The starting design is a 64-residue helical minibinder set against an Fe-S protein from Gammaproteobacteria, or possibly one domain of it.

Target sequence: MSLFKPVKTPCVGICSTGIGDSVCRGCKRFAHEVIDWNAYTHEQRLIIAQRLETFLAQIVQNRVKVVDEKLLLAQIKHQQIQFKPEQNPYCWVFDLLRAGASQIDDLGDYGLALQPGWTQVPLSTIRDAIDKDFYALSCAYYERYISPVFVTPDMLDTKD

Starting binder: MSREEKIKVIEYIKKNEPDLYLALKRRLEKLGVKGEPSAEQLIRILEENSPKVAKQILKIVKAQ

Structure prediction before any mutation:
């Protein structure tokens, strides 16, 4: 039996790297990762998927607490929400909010609670804030650690 | 950086900063390097483009 699972393409409908963005607004991959995706090995795709998962889970956790993971999982399956079971449960929270934030009356039914400071904020606003922060974090990481690798053209040709 | 230090820094990046490693490889591929780049090639790009990152990682590697 196969011991590995394919890494799905993370793009979720809007990829802005084709219009000049260094980070896709939809999937949050870096532009070179989008271009190179089909040529990557499985392990290389896992590297990118792991970064996206780690960033998203951190950002969701700042606003939402998973108080009963078993209830969350059961309710996501019951509502037939698209999610990746192998991911951090905080990523499932974002999948839930994208699928129907305006249709959720009580996060407690999903084993969730809002962190302090967020209890008076509509869930659709929290969803949009998570997406905005995910983009902002991805852009900040790109600018600090990744962009410098590409900014200076051909330094090897100009230095002896 | 000695040859041994260059190898240790790149091994650290492969293990602990793998998306940085992918970016370094991509840059070298655009510069015409085919196949797996050497530690020397990767370090040259890192030091020229991100010297503070190179110094931070060297400190971490030396402390090990």
């Amino acid at each position: 039996m196969s011991l590995f699972k394919p890494v799905k393409t993370p793009c979720v409908g809007i990829c802005s790297t084709g219009i000049g963005d260094s980070v896709c607004r939809g999937c949050k991959r870096f532009a070179h990762e989008v271009i190179d995706w089909n040529a990557y090995t499985h392990e290389q795709r896992l590297i990118i998927a792991q970064r996206l998962e780690t960033f998203l889970a951190q950002i969701v956790q700042n606003r939402v607490k998973v108080v009963d993971e078993k209830l969350l999982l059961a309710q996501i399956k019951h509502q037939q929400i698209q999610f990746k079971p192998e991911q951090n449960p905080y990523c499932w929270v974002f999948d839930l909010l994208r699928a129907g934030a305006s249709q959720i009356d009580d996060l407690g039914d999903y084993g969730l609670a809002l962190q302090p400071g967020w209890t008076q904020v509509p869930l659709s606003t929290i969803r949009d804030a998570i997406d905005k922060d995910f983009y902002a974090l991805s852009c900040a990481y790109y600018e600090r650690y990744i962009s410098p690798v590409f900014v200076t053209p051909d330094m090897l040709d100009t230095k002896d | 950086m000695s040859r041994e230090e260059k190898i240790k820094v790149i091994e650290y990046i492969k293990k602990n900063e793998p998306d940085l490693y992918l970016a370094l490889k991509r840059r070298l591929e655009k510069l015409g390097v085919k196949g797996e780049p050497s530690a020397e090639q990767l370090i040259r790009i890192l030091e020229e483009n991100s010297p503070k990152v190179a110094k931070q990682i060297l400190k971490i590697v030396k402390a090990q």

Every structure here, and every gain, loss or tie in binding, is computed rather than measured.

The binder leads with its second helix. Its P18 rests on target I47, and its L22 on Q44 and I47. Binder D19 forms a salt bridge with target R51 and hydrogen-bonds to Y141. Further along, A23, L24 and R27 gather around target V149, while R26 lies against H32 and F150 and pairs with D36. From helix 3, N49 hydrogen-bonds to the target backbone at P148 and V149, and from helix 4, V53 meets Y145. Each step makes replacements in the template, the best design so far, and is compared with it.

## Step 1: L20A/E48K

What L20A/E48K does is reduce predicted binding. In the template, binder L20 grazes target Y145, I146 and V149, and E48 grazes L156. The variant cannot be placed reliably, so there are no new contacts to read. Lost hydrophobic bulk and a reversed charge are both possible causes, and the template stays.

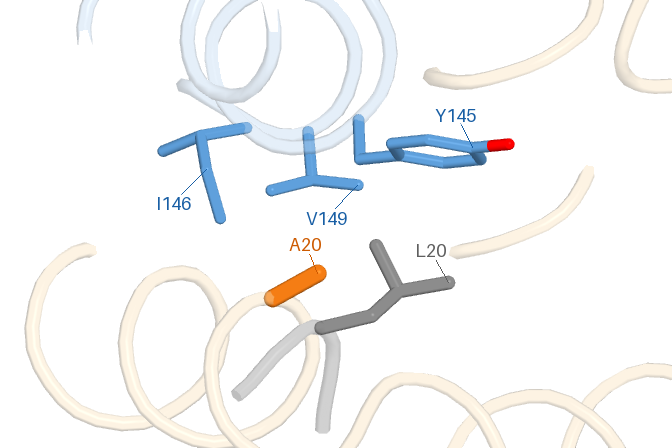
L20A beside target Y145, I146 and V149, with the old side chain gray, the new one orange and target residues blue. Throughout, dashed lines are the polar contacts of just the one model drawn; the description keeps to bonds found in a majority of the models.

## Step 2: L28V

Variant L28V is predicted to be affinity-lowering. Binder L28, in helix 2, makes no lasting contact with the target, yet the valine version has no dependable pose. The contacts do not explain this, though a shorter, beta-branched side chain might support the helix less well. Leucine stays.

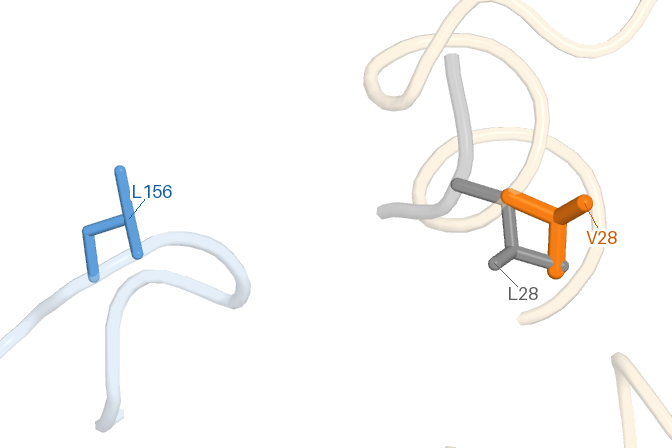
L28V, with target L156.

## Step 3: D19S

The binder bearing D19S is predicted to stick to the target far better than the template. Serine trades the salt bridge with target R51 for a hydrogen bond, and still touches Y141 without bonding to it. Binder L20 now leans on Y145, while N49 eases off P148. Burying a carboxylate is costly, so a small, neutral hydroxyl may suit this spot better even without the ion pair. D19S enters the template.

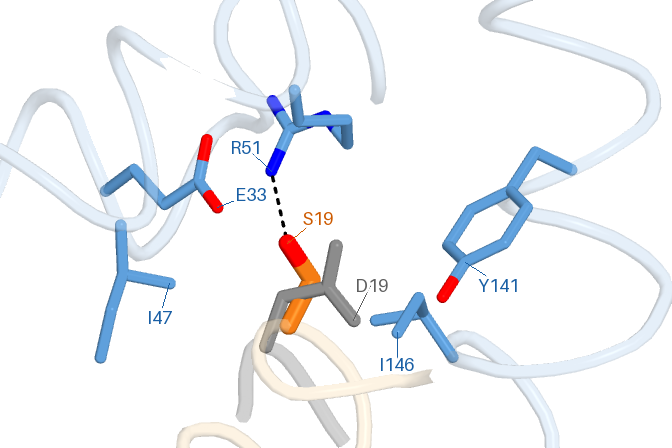
D19S among target E33, I47, R51, Y141 and I146.

## Step 4: S50Q

The sequence containing S50Q is expected to bind more loosely. Binder S50, in the loop before helix 4, only skims target P148 and V149. Glutamine reaches further, bonding to the backbone of Y145 and lying against P148, but binder L20 loses its hold on Y145. The new bond may come at the expense of hydrophobic packing, and serine is kept.

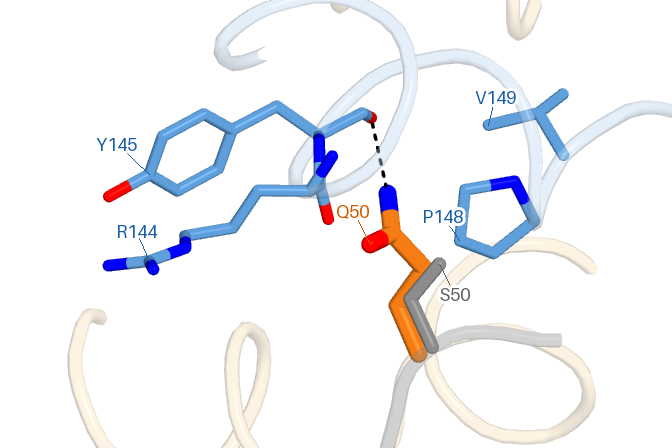
S50Q near target R144, Y145, P148 and V149.

## Step 5: L22F

The L22F variant gains predicted affinity. Leucine sat against target Q44, I47 and I48, whereas phenylalanine lies on A39 and Y40, and the binder shifts with it. Binder P18 picks up Y40 and Q44, and the backbone of K14 bonds to Q44. Binder E17 and S19 let go of Y141, and S19 also leaves R51, now bonding to H32 and E33. A broad aromatic ring plausibly covers the A39 and Y40 surface well enough to repay those losses. L22F is carried forward.

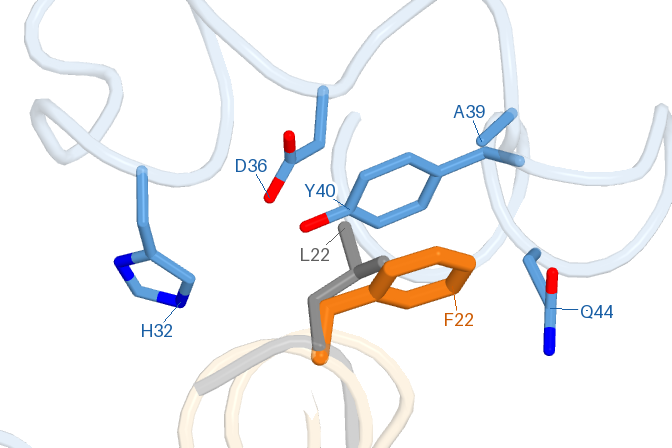
L22F, with the old binder laid onto the new pose, near target H32, D36, A39, Y40 and Q44.

## Step 6: F22V

What F22V does is sharply reduce predicted binding. The ring that rested on target A39 and Y40 is gone, and no trustworthy pose remains. Valine is hydrophobic too, but probably too short to span the gap. The order at this position, phenylalanine over leucine over valine, follows size, and F22 stays.

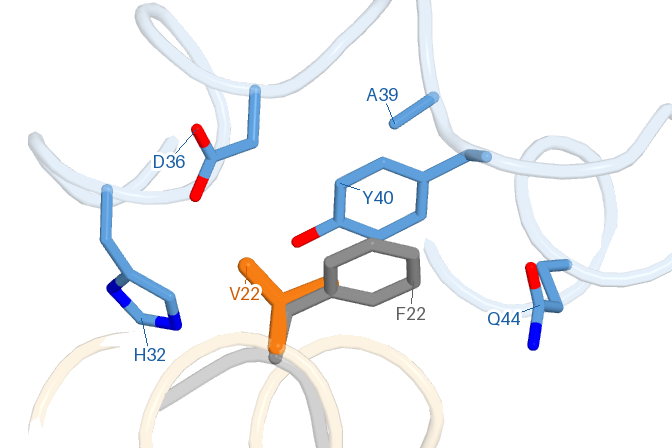
F22V, laid onto the earlier design's pose, near target H32, D36, A39, Y40 and Q44.

## Step 7: A23I

Variant A23I is predicted to be strongly affinity-lowering. Binder A23 nestles among target H32, V149 and F150, and isoleucine keeps H32 and F150 but loses V149. The backbone bonds from binder K14 to Q44 and from S19 to H32 disappear, as does P18's contact with Y40, although E17 regains Y141 and L20 reaches V149. The extra bulk seems to lever helix 2 out of position. Alanine is retained.

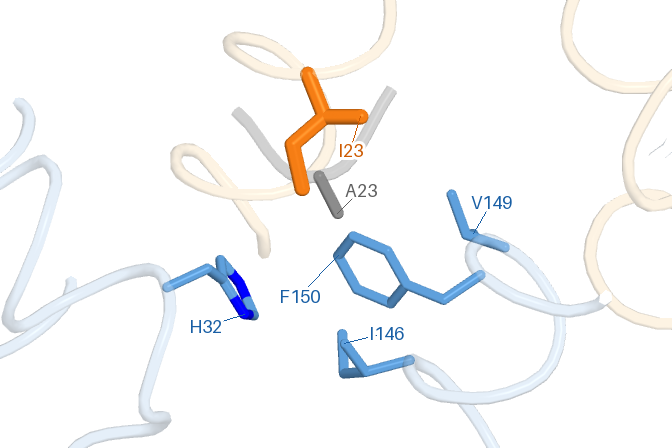
A23I among target H32, I146, V149 and F150.

## Step 8: K14L

The binder bearing K14L is predicted to stick less well than the template. Binder K14, in helix 1, bonds to target Q44 through its backbone, while leucine merely brushes I47. Binder P18 comes off Y40 and Q44, S19 exchanges H32 for F30 and R51, and E17 returns to Y141. Leucine has the same backbone atoms, so the effect is probably indirect, through how the binder sits. The template is unchanged.

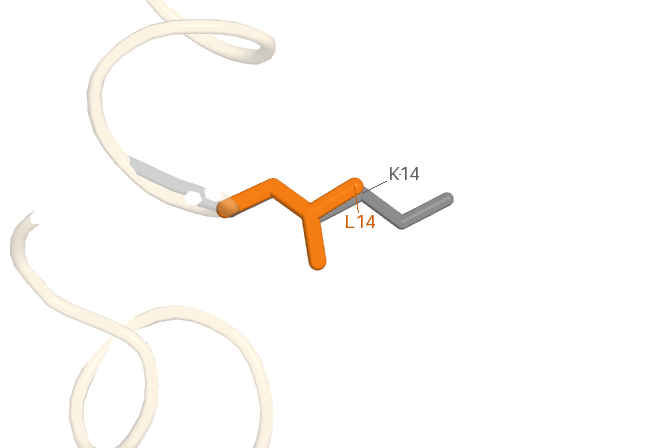
K14L, with the old binder laid onto the new pose and no target residue close enough to draw.

## Step 9: E48I/N49Q

The sequence containing E48I/N49Q is expected to bind more loosely. Binder E48 hardly reached target P153, and isoleucine finds M155. N49, however, was bonding to the backbone of P148, V149 and V151, whereas the longer glutamine only rests on V149. Binder K14 and P18 also lose Q44 as the pose shifts. An amide that overshoots its partners is a reasonable suspect, but the two replacements are not separated, and neither is kept.

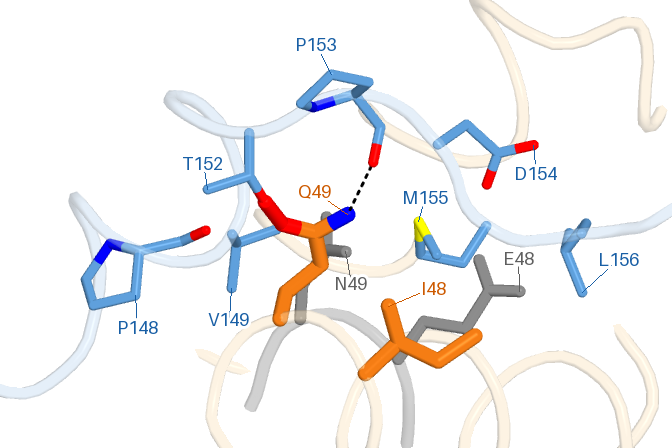
E48I/N49Q beside target P148, V149 and T152 through L156.

## Step 10: K15R

The K15R variant loses predicted affinity. Both side chains are positive, and both only graze target I47 from helix 1. Elsewhere, binder P18 loses Y40 and F22 slips from A39 toward Q44, while E17 gains Y141 and S19 gains F30. The local contacts do not explain why so mild a replacement should move the binder. Lysine stays.

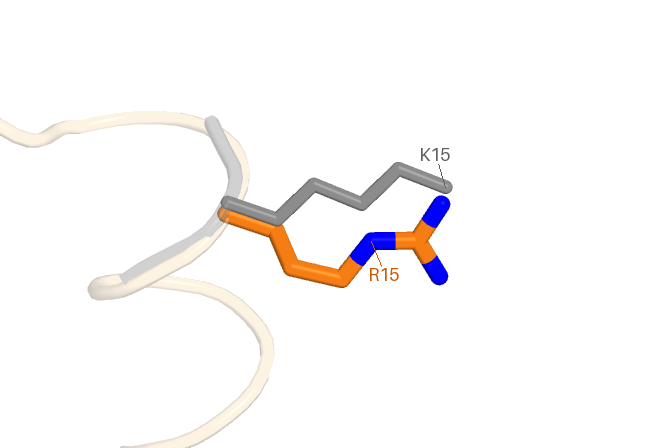
K15R, with no target residue close enough to draw.

## Step 11: S19D/L20W

What S19D/L20W does is greatly reduce predicted binding. Binder S19 was hydrogen-bonded to target H32 and E33, and L20 lay lightly against Y145, I146 and V149. The variant has no reliable placement. Aspartate could be repelled by E33, and tryptophan could be too large for the leucine's space. Either might suffice, and both are discarded.

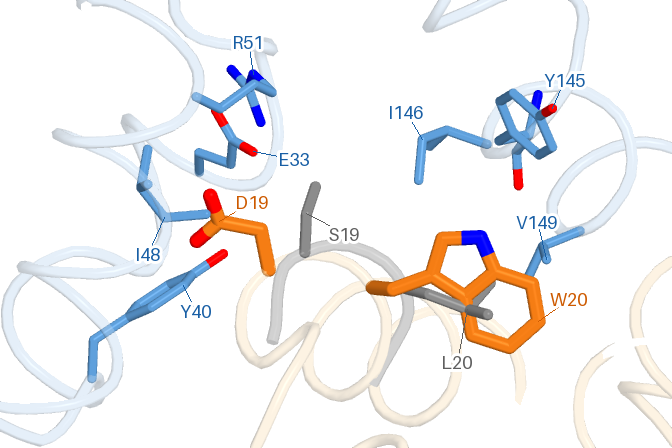
S19D/L20W, laid onto the earlier design's pose, near target E33, Y40, I48, R51, Y145, I146 and V149.

## Step 12: L20T

Variant L20T is predicted to be strongly affinity-lowering. Binder L20 has only glancing contact with target Y145, I146 and V149, but with threonine the pose becomes uncertain. This time position 20 changes alone, so the leucine matters more than its contacts suggest. Threonine is shorter, more polar and less at home in a helix, any of which could hurt beside this hydrophobic patch. L20 remains.

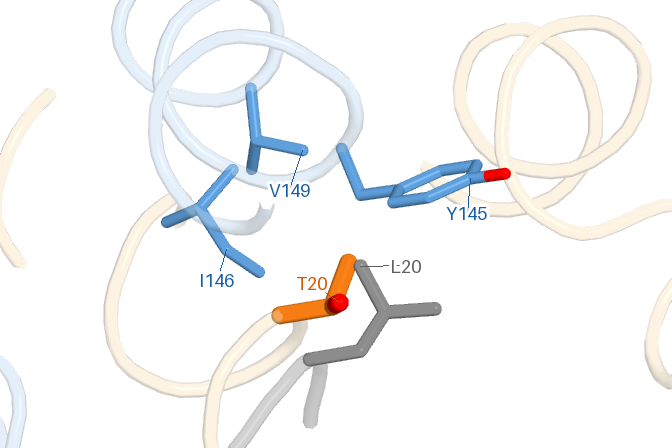
L20T beside target Y145, I146 and V149.

## Step 13: K14Q/V53I

The binder bearing K14Q/V53I is predicted to stick better than the template. Glutamine preserves the backbone bond to target Q44, isoleucine preserves the contact with Y145, and binder N49 loses some packing against P148. The contacts offer no clear explanation. Isoleucine may cover the tyrosine ring more fully, or removing a charge at 14 may help, but neither is tested alone. Both join the template.

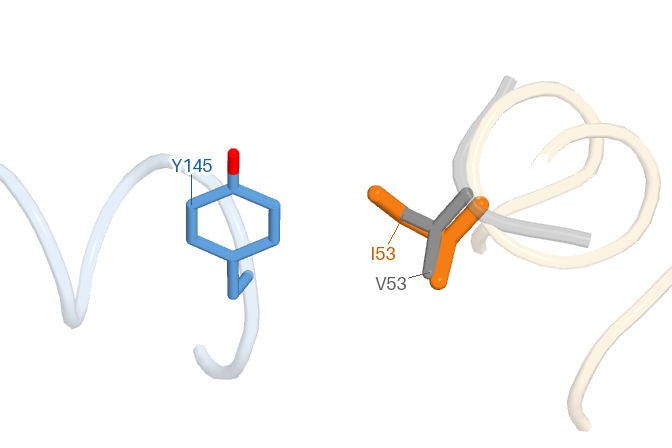
V53I against target Y145.

## Step 14: A23V

The sequence containing A23V is expected to bind far more loosely. Alanine fitted among target H32, V149 and F150, and with valine the binder finds no convincing position. Together with A23I, this suggests that the site has no room for a beta-branched side chain, even a small one. A23 stays.

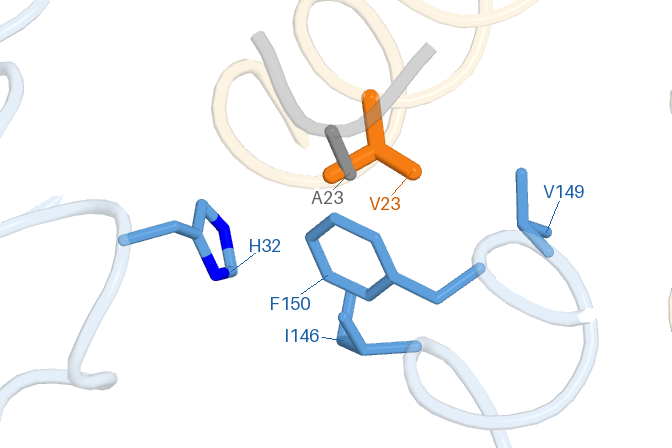
A23V among target H32, I146, V149 and F150.

## Step 15: E48H

The E48H variant roughly keeps its predicted affinity. Binder E48 has no persistent partner in this template, while histidine bonds to the backbone of target P153 and touches D154 and L156. Binder R27 gains a bond to the F150 backbone, and L20 loses I146. Contacts at this edge of the site may be worth little, or the gains and the loss may cancel. The template keeps E48.

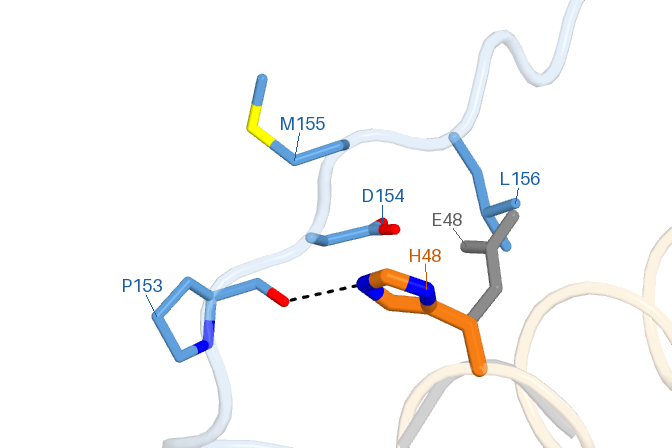
E48H beside target P153, D154, M155 and L156.

## Step 16: R26L

What R26L does is leave predicted binding about as it was. Binder R26 forms a salt bridge with target D36 and lies against F150, and leucine retains only the F150 contact. The ion pair thus looks dispensable, provided something nonpolar, like leucine or the stem of arginine, covers the ring. With no clear gain, arginine stays.

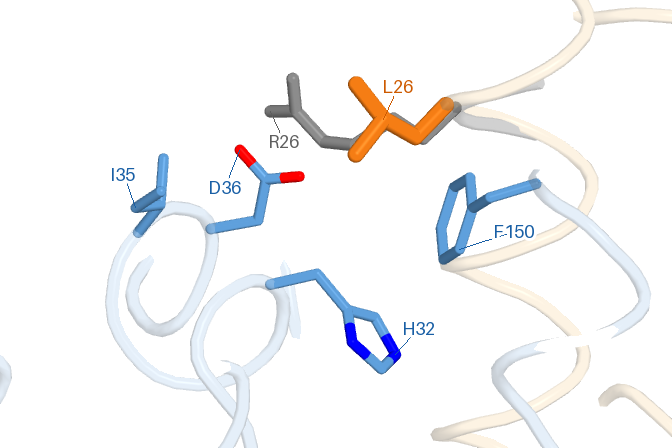
R26L near target H32, I35, D36 and F150.

## Step 17: N49L

Variant N49L is predicted to be strongly affinity-lowering. Leucine is close to asparagine in size and touches target V149 and T152, but it cannot make the hydrogen bonds to the P148 and V149 backbone. Binder E17 reaching Y141 and S19 reaching F30 do not compensate. This isolated replacement points to the amide's bonds as the valuable feature, in keeping with the N49Q variant. N49 is retained.

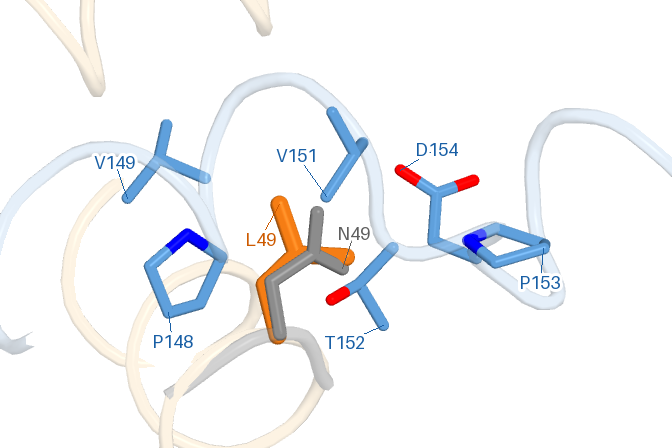
N49L beside target P148, V149 and V151 through D154.

## Step 18: R26S/I45L

The binder bearing R26S/I45L is predicted to stick far less well than the template. Serine loses the salt bridge with target D36 and scarcely reaches F150. At binder position 45, in helix 3, both side chains just brush V149. Binder L20 also loses I146, while E17 gains Y141. Since R26L tolerated losing the salt bridge, uncovering F150 is the likelier problem at 26, though I45L may contribute. Neither is kept.

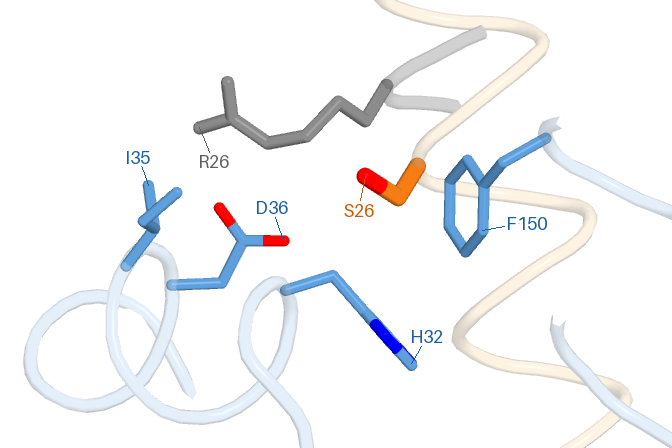
R26S near target H32, I35, D36 and F150.

## The resulting design

The best design overall is K14Q/D19S/L22F/V53I. It is predicted to bind far better than the start, with a confidently modelled interface.

Final binder: MSREEKIKVIEYIQKNEPSLYFALKRRLEKLGVKGEPSAEQLIRILEENSPKIAKQILKIVKAQ

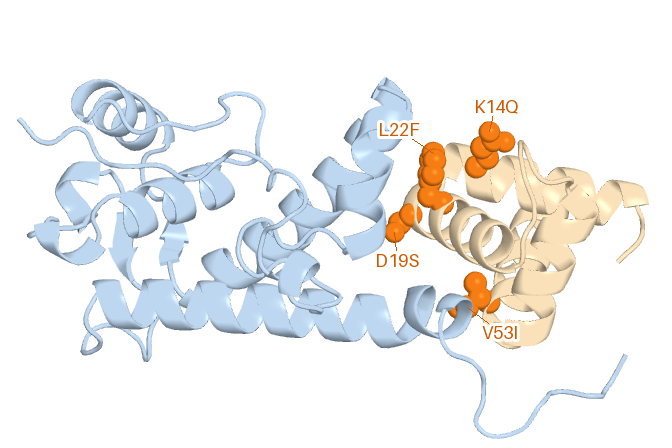
The whole final complex, target pale blue and binder pale orange, with side chains that differ from the start as orange spheres.

The predictions favor a binder whose second helix carries the interface. They favor a small, neutral hydroxyl at 19 for target H32 and E33, leucine at 20 beside I146, and an aromatic ring at 22 over A39 and Y40, with P18 seated nearby. Position 23 does best as alanine against H32, V149 and F150. Position 26 appears to need enough nonpolar length to cover F150, with the D36 salt bridge optional. Outside that helix, the models prefer asparagine at 49 for the P148 and V149 backbone and, as a pair, glutamine at 14 near Q44 and isoleucine at 53 on Y145.

The predictions argue against aspartate at 19, beta-branched residues at 20, 22, 23 or 28, and replacements that give up the bonds of N49. Added contacts from 48 or 50 bring no predicted gain, and several variants that pull P18 off target Y40 fare worse, even as they make new contacts elsewhere.